# Fitting a helical minibinder to TraD

The starting design is an 87-residue minibinder that meets its target, the bacterial conjugal transfer protein TraD, with three of its four helices.

Target sequence: MMDKLEITSHQMRRARTRSLIQLGTLIEAAGLAETFGIVLGSDLQKDPLMKHPIAALFKGLLELDSMAKSGEIHMRSYAEQGLEAFGKLNRVKTQR

Starting binder: DVKTIDDLLQLVDETLDEVLDEEEEDALDDLINDGDPMFAFRVIVIVSSIIFTEVIKNGRTKKSLKKAKKKMKKAIKDLQKAKKARQ

A model of the two together, with the target as the first chain:
Amino acid sequence: MMDKLEITSHQMRRARTRSLIQLGTLIEAAGLAETFGIVLGSDLQKDPLMKHPIAALFKGLLELDSMAKSGEIHMRSYAEQGLEAFGKLNRVKTQR
Amino acid sequence: DVKTIDDLLQLVDETLDEVLDEEEEDALDDLINDGDPMFAFRVIVIVSSIIFTEVIKNGRTKKSLKKAKKKMKKAIKDLQKAKKARQ
Repeated sequence: MMDKLEITSHQMRRARTRSLIQLGTLIEAAGLAETFGIVLGSDLQKDPLMKHPIAALFKGLLELDSMAKSGEIHMRSYAEQGLEAFGKLNRVKTQR
Repeated sequence: DVKTIDDLLQLVDETLDEVLDEEEEDALDDLINDGDPMFAFRVIVIVSSIIFTEVIKNGRTKKSLKKAKKKMKKAIKDLQKAKKARQ
């Protein structure tokens, strides 16, 4: 009982981490890593090289946030377009 | 085969269950939640890339999961070293 609050907080952190990783896979699905020149993998020899590409991607996220706040995006329509676009990605090959 | 965003998110969640042990998940929580937001973003990008490129694109098989486990273990160790070196 006394550790229940700590366990719940730990579970919430774990769930948030998972959600962030899930969202991160959309960066890969959209091809943004390749577009921004983000070198991916477990080899940290390229660690300093990710600074500028990641910063550029972050700026793009800030601009998307600005567009959403300004009312330029109708969120329901944008979401429907995103769902349709996902189904057309090259990960989902039409042919071999 | 991944056709929808829901398919992707579910497959990633299932893949994370297979690829990470409890210690590694705790390490990721610490890497993402402690301190520098740009470092956290880098952690997220690297980890999600491993899952996507090794498992989602190649298919969720014993071989792809084993390879992803190896890459993930090394990536977490390297990121922990990189975090300490930034202090």

The binder's first helix lays hydrophobic side chains along a target stretch from R18 to L26 and against F86. Its acidic second helix faces the target's R13, R14 and R18, while its third crosses the target's L20 to A29 and reaches L40 and I54.

Every structure and outcome here comes from computer prediction, and none is a laboratory measurement. Each variant is compared with the baseline, the best design up to that point. Mutations always belong to the binder, and the residues they contact belong to TraD.

## Along the first and third helices

I46, on the third helix, has no consistent contact with TraD. Would the binder be expected to bind better or worse after I46->Y? Neither, it should be similar. The tyrosine reaches the target's L40, G41 and L44, while the binder's D29 loses its salt bridge to R14. The extra contact brings no net gain, and the baseline stays.

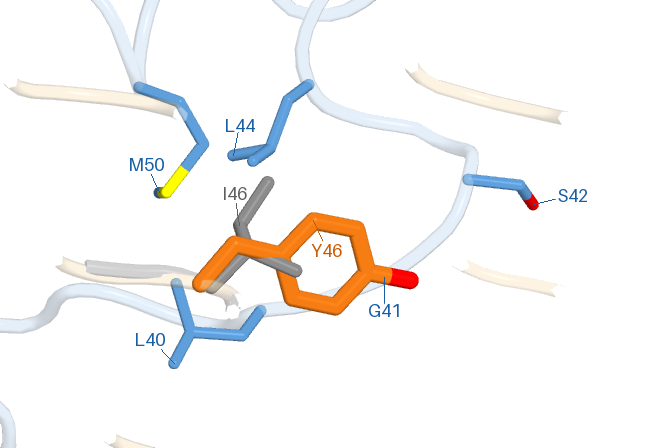
I46->Y beside the target's L40, G41 and L44, with the old side chain in gray, the new one in orange and target residues in blue. In every panel, a dashed line is a polar contact in that particular model; the description keeps to bonds found in a majority of the models.

T4, just ahead of the first helix, grazes F86, and L16 rests against R18 and I21. How is the predicted thermodynamic favourability of binding affected by T4->F/L16->W? It goes down sharply. No reliable bound arrangement emerges, so there are no new contacts to read. Tryptophan may be too bulky for the space beside I21, but either mutation could be responsible.

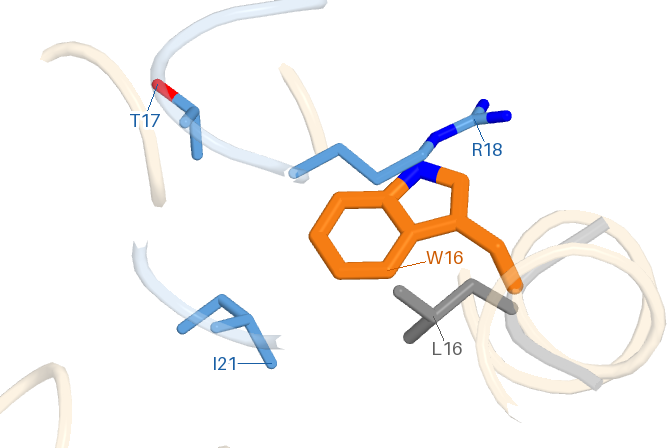
L16->W with the target's T17, R18 and I21.

L9 lies against Q22 and hydrogen-bonds to it through the backbone. What happens to predicted affinity when L9->F is introduced? Affinity rises. Phenylalanine keeps both interactions and extends to L23 and L26, probably covering hydrophobic surface that leucine leaves open. Elsewhere, the binder's R42 picks up the target's K51. L9->F joins the baseline.

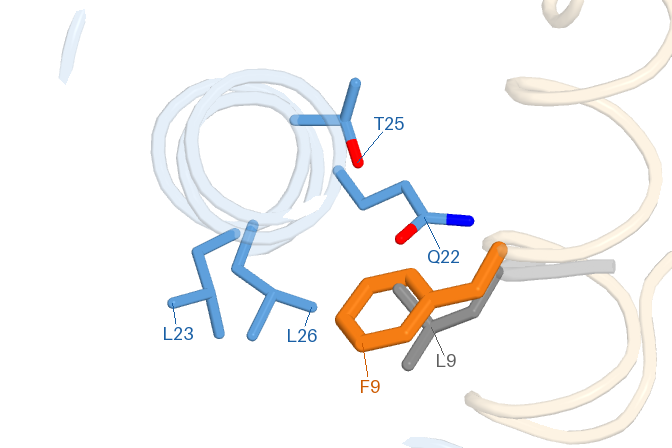
L9->F among the target's Q22, L23, T25 and L26.

On the third helix, M38 touches A55 and F58. S48 sits against I21, G24 and T25, with a hydrogen bond to the G24 backbone, and S49 contacts L40 and hydrogen-bonds to E28. Does the M38->L/S48->A/S49->D variant enhance binding? Yes, it is predicted to, and all three mutations are carried forward.

L38 now meets Q45, A48 stays against G24 and T25, and D49 keeps L40 but puts a negative charge near E28. The binder also gains contacts from V45 to L40 and I56 to V92, plus a salt bridge from D1 to R96, while F41 leaves F58 and L61 and F9 leaves L23. Losing hydrogen bonds and pairing like charges would normally cost something, so a better seating of the whole helix may be the explanation. No single mutation can take the credit.

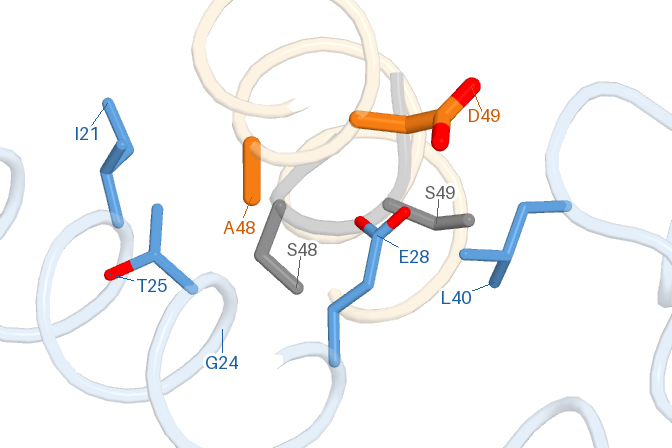
S48->A/S49->D with the target's I21, G24, T25, E28 and L40.

## The second helix and the periphery

N33, on the second helix, hydrogen-bonds to R16. Would the binder be expected to bind better or worse after N33->F? Neither, it should be much the same. The ring lies against R13 and R16, and the binder's D26 gains a hydrogen bond to H10. Arginine can accommodate aromatic neighbours as well as polar ones, so this may be an even trade. N33 stays.

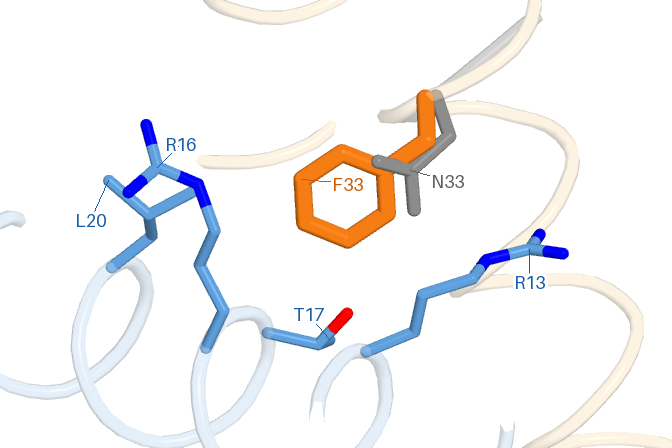
N33->F near the target's R13, R16, T17 and L20.

Neither V19 on the first helix nor A82 on the fourth keeps in touch with TraD. How does V19->A/A82->Q affect the computed favourability of binding? It is essentially unaffected. The new side chains also stay clear of the target, which probably explains why little changes, and the baseline stands.

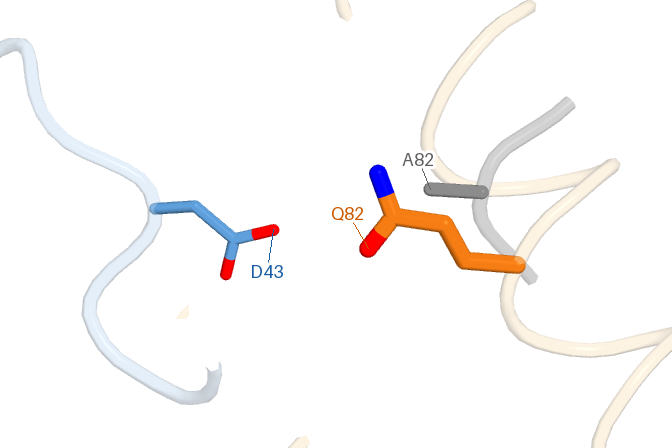
A82->Q with the target's D43.

## Around the target's T25, Q45 and F86

I5 contacts L26 and F86, and A48 sits against G24 and T25. K57, in a loop, touches Q95 and shares a backbone hydrogen bond with it. What happens to modelled affinity when I5->H/A48->F/K57->I is introduced? Affinity falls steeply.

H5 keeps F86 but loses L26, F48 shifts from G24 toward E28, and I57 lets go of Q95. The binder's D1 and V2 also lose their hold on R96 and F86. A large ring where alanine nestled against glycine could wedge the helices apart, though the more polar histidine and the lost loop contact are also suspects.

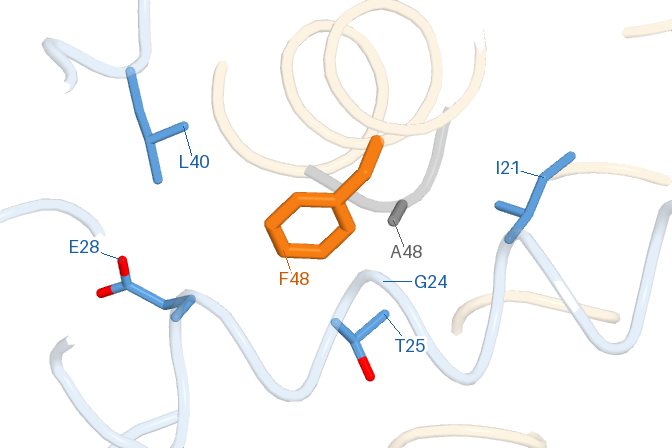
A48->F against the target's I21, G24, T25, E28 and L40.

The binder's L38 and F39 both touch the target's Q45, and its R86 hydrogen-bonds to the same glutamine. Does the L38->P/F39->L/R86->M variant enhance binding? No, predicted binding is unaltered. P38 still meets Q45, while L39 and M86 only brush it, suggesting that this edge contributes little. Proline is probably tolerated because it sits near the start of the helix. None of these mutations is kept.

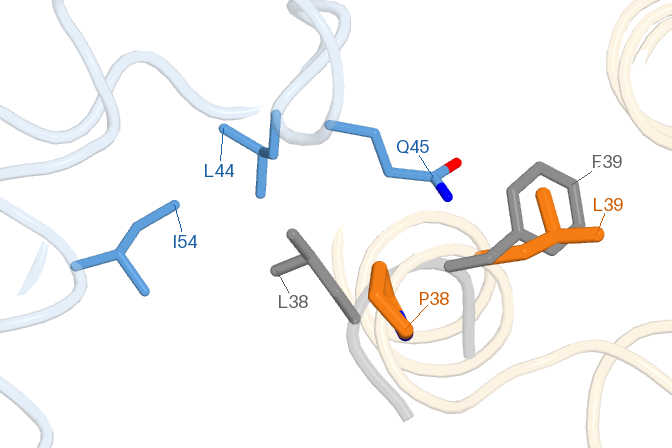
L38->P/F39->L near the target's L44, Q45 and I54.

Back on the first helix, I5 spans L26 and F86. Would the binder be expected to bind better or worse after I5->L? Neither, it should be comparable. Leucine keeps F86 and swaps L26 for L83, while the binder's L8 and V12 slip off T25. This hydrophobic patch seems to accept either shape, and isoleucine stays.

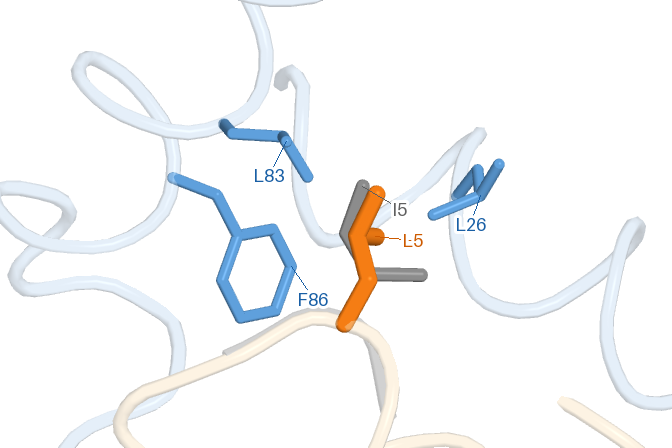
I5->L among the target's L26, L83 and F86.

F9 covers Q22 and L26, while D49 touches L40 and sits near the like-charged E28. How is the predicted favourability of binding affected by F9->N/D49->R? It goes down. R49 forms a salt bridge with E28 and a hydrogen bond to the I38 backbone, but N9 loses L26, and the binder's D1 loses its bridge to R96. Given the earlier gain from phenylalanine alone, its removal is the likelier cause. The new charge pair does not rescue the variant, and its own effect is unknown.

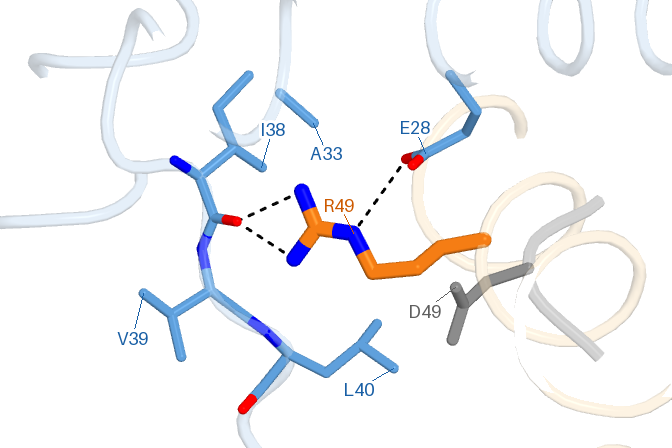
D49->R with the target's E28, A33, I38, V39 and L40.

## The first helix and its flanks

V2, near the binder's N-terminus, touches F86 and V92. What happens to computed affinity when V2->I is introduced? Affinity holds steady. Isoleucine meets the same residues, so its extra carbon apparently finds nothing more to cover. The baseline keeps valine.

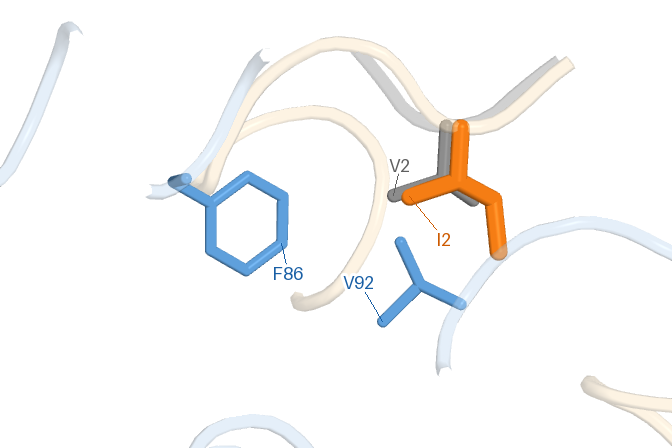
V2->I beside the target's F86 and V92.

D17 forms a salt bridge with R18. Does the D17->Q variant enhance binding? No, binding is expected to be unaltered. Glutamine only skims R18, and the binder's D13 loses its backbone hydrogen bond to that arginine. Other acidic residues nearby may make this bridge dispensable. D17 remains.

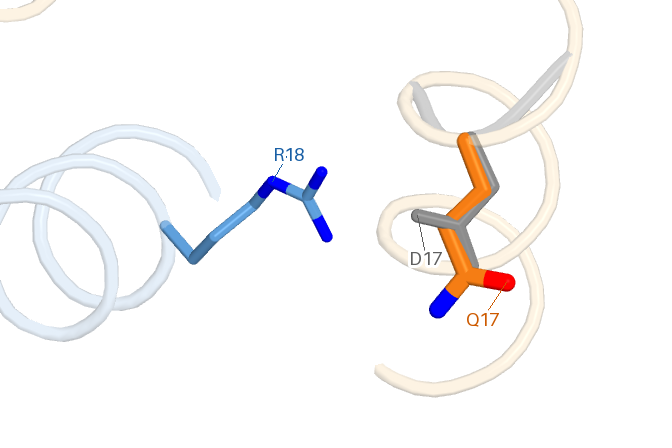
D17->Q next to the target's R18.

I5 contacts L26 and F86, L8 contacts T25 and F86, and L16 contacts R18 and I21. Would the binder be expected to bind better or worse after I5->T/L8->K/L16->N? Much worse, apparently. The prediction cannot settle on a trustworthy complex. Making this hydrophobic face polar or charged plausibly removes the main reason for the helix to lie against TraD, although the individual effects cannot be separated.

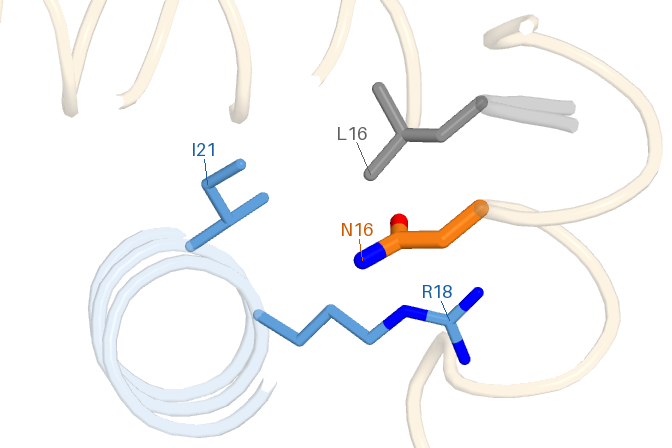
L16->N with the target's R18 and I21.

## Across the helical faces

D29 lies against R13 and R14, with a salt bridge to R14 and a hydrogen bond to T17. F41 touches I27 and L44. How does D29->G/F41->L affect the modelled favourability of binding? It is about the same. G29 gives up the polar interactions, and L41 moves to I54, L57, F58 and L61. The target's R14 also loses the binder's D26 as a partner but gains D17. The acidic residues seem able to stand in for one another, though gains and losses could simply cancel. The baseline is unchanged.

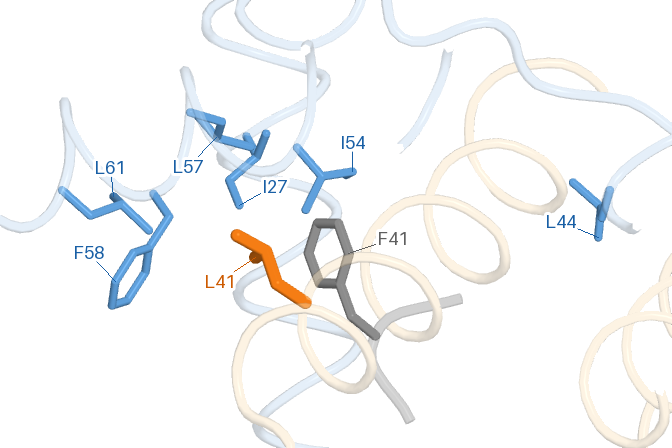
F41->L among the target's I27, L44, I54, L57, F58 and L61.

L8 rests on T25 and F86, and V45 touches L40. What happens to predicted affinity when L8->M/V45->M is introduced? Affinity rises. Both methionines keep the old contacts, with M8 adding L26 and A29, and M45 adding G24 and I27. The binder's L38 and R42 also reach L44, while D13 loses its salt bridge to R18. Long, flexible side chains probably fill gaps on both sides of the target helix, though either might supply most of the gain. Both enter the baseline.

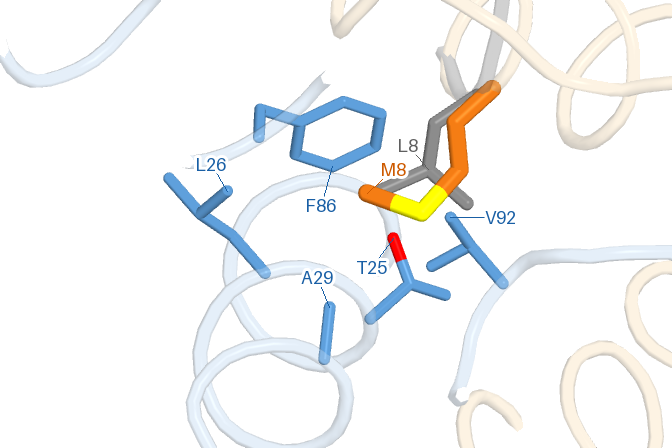
L8->M with the target's T25, L26, A29, F86 and V92.

I44 sits against L20. Does the I44->T variant enhance binding? No, computed binding is unaltered. Threonine, which is also branched near the backbone, still touches L20, and that modest contact may be all this position needs. Isoleucine is retained.

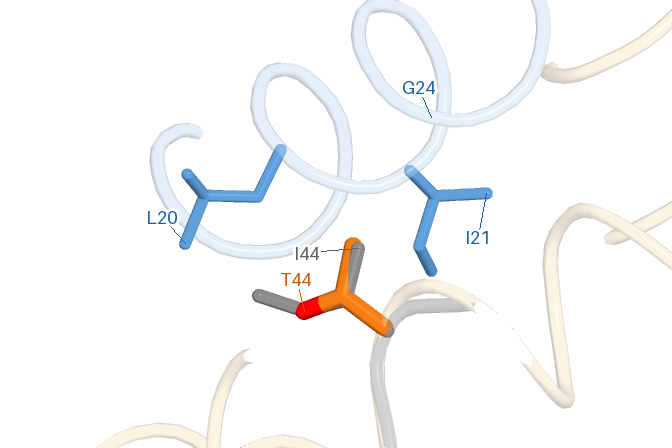
I44->T near the target's L20, I21 and G24.

K83, on the fourth helix, makes no lasting contact with TraD. Would the binder be expected to bind better or worse after K83->A? Neither, it should be similar. Alanine is also out of the target's reach, so there is little to gain or lose, and lysine stays.

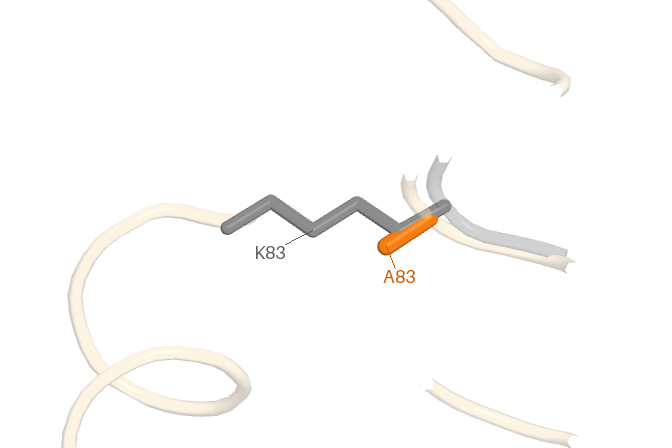
K83->A, with no target residue close enough to be drawn.

## What TraD wants from a binder

The best design carries L8->M/L9->F/M38->L/V45->M/S48->A/S49->D. It is predicted to bind far better than the starting design, and its interface is modelled with confidence.

Final binder: DVKTIDDMFQLVDETLDEVLDEEEEDALDDLINDGDPLFAFRVIMIVADIIFTEVIKNGRTKKSLKKAKKKMKKAIKDLQKAKKARQ

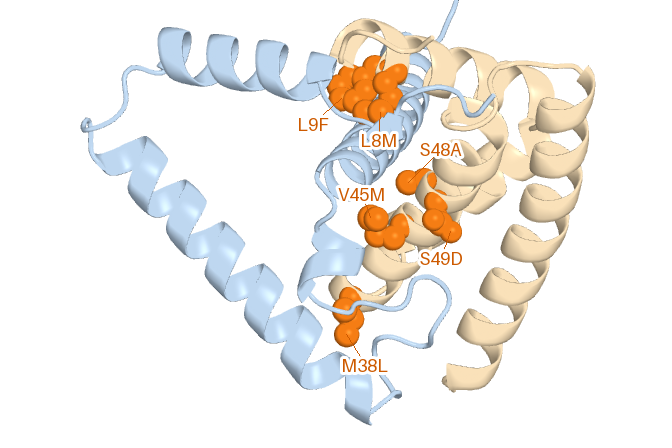
The final complex, with TraD in pale blue, the binder in pale orange and the side chains that differ from the start as orange spheres.

The predictions favor a close hydrophobic fit around the target helix from I21 to A29, extending to F86. On the binder's first helix, that means isoleucine or leucine at 5, methionine at 8, phenylalanine at 9 and leucine at 16. Phenylalanine at 9 is the only gain traced to a single mutation.

On the third helix, the favored combination has methionine at 45 and a small alanine at 48, both facing the target's G24. The binder's F52, never varied, covers E28, A29, R91 and V92. L38 and D49 arrived as part of a group, so they are no evidence that either is needed or that like charges help.

An acidic surface complements the target's R13, R14 and R18, but individual salt bridges appear negotiable, as do the contacts around Q45. The predictions argue against making the first helix's hydrophobic face polar and, more tentatively, against large rings at binder positions 16 and 48.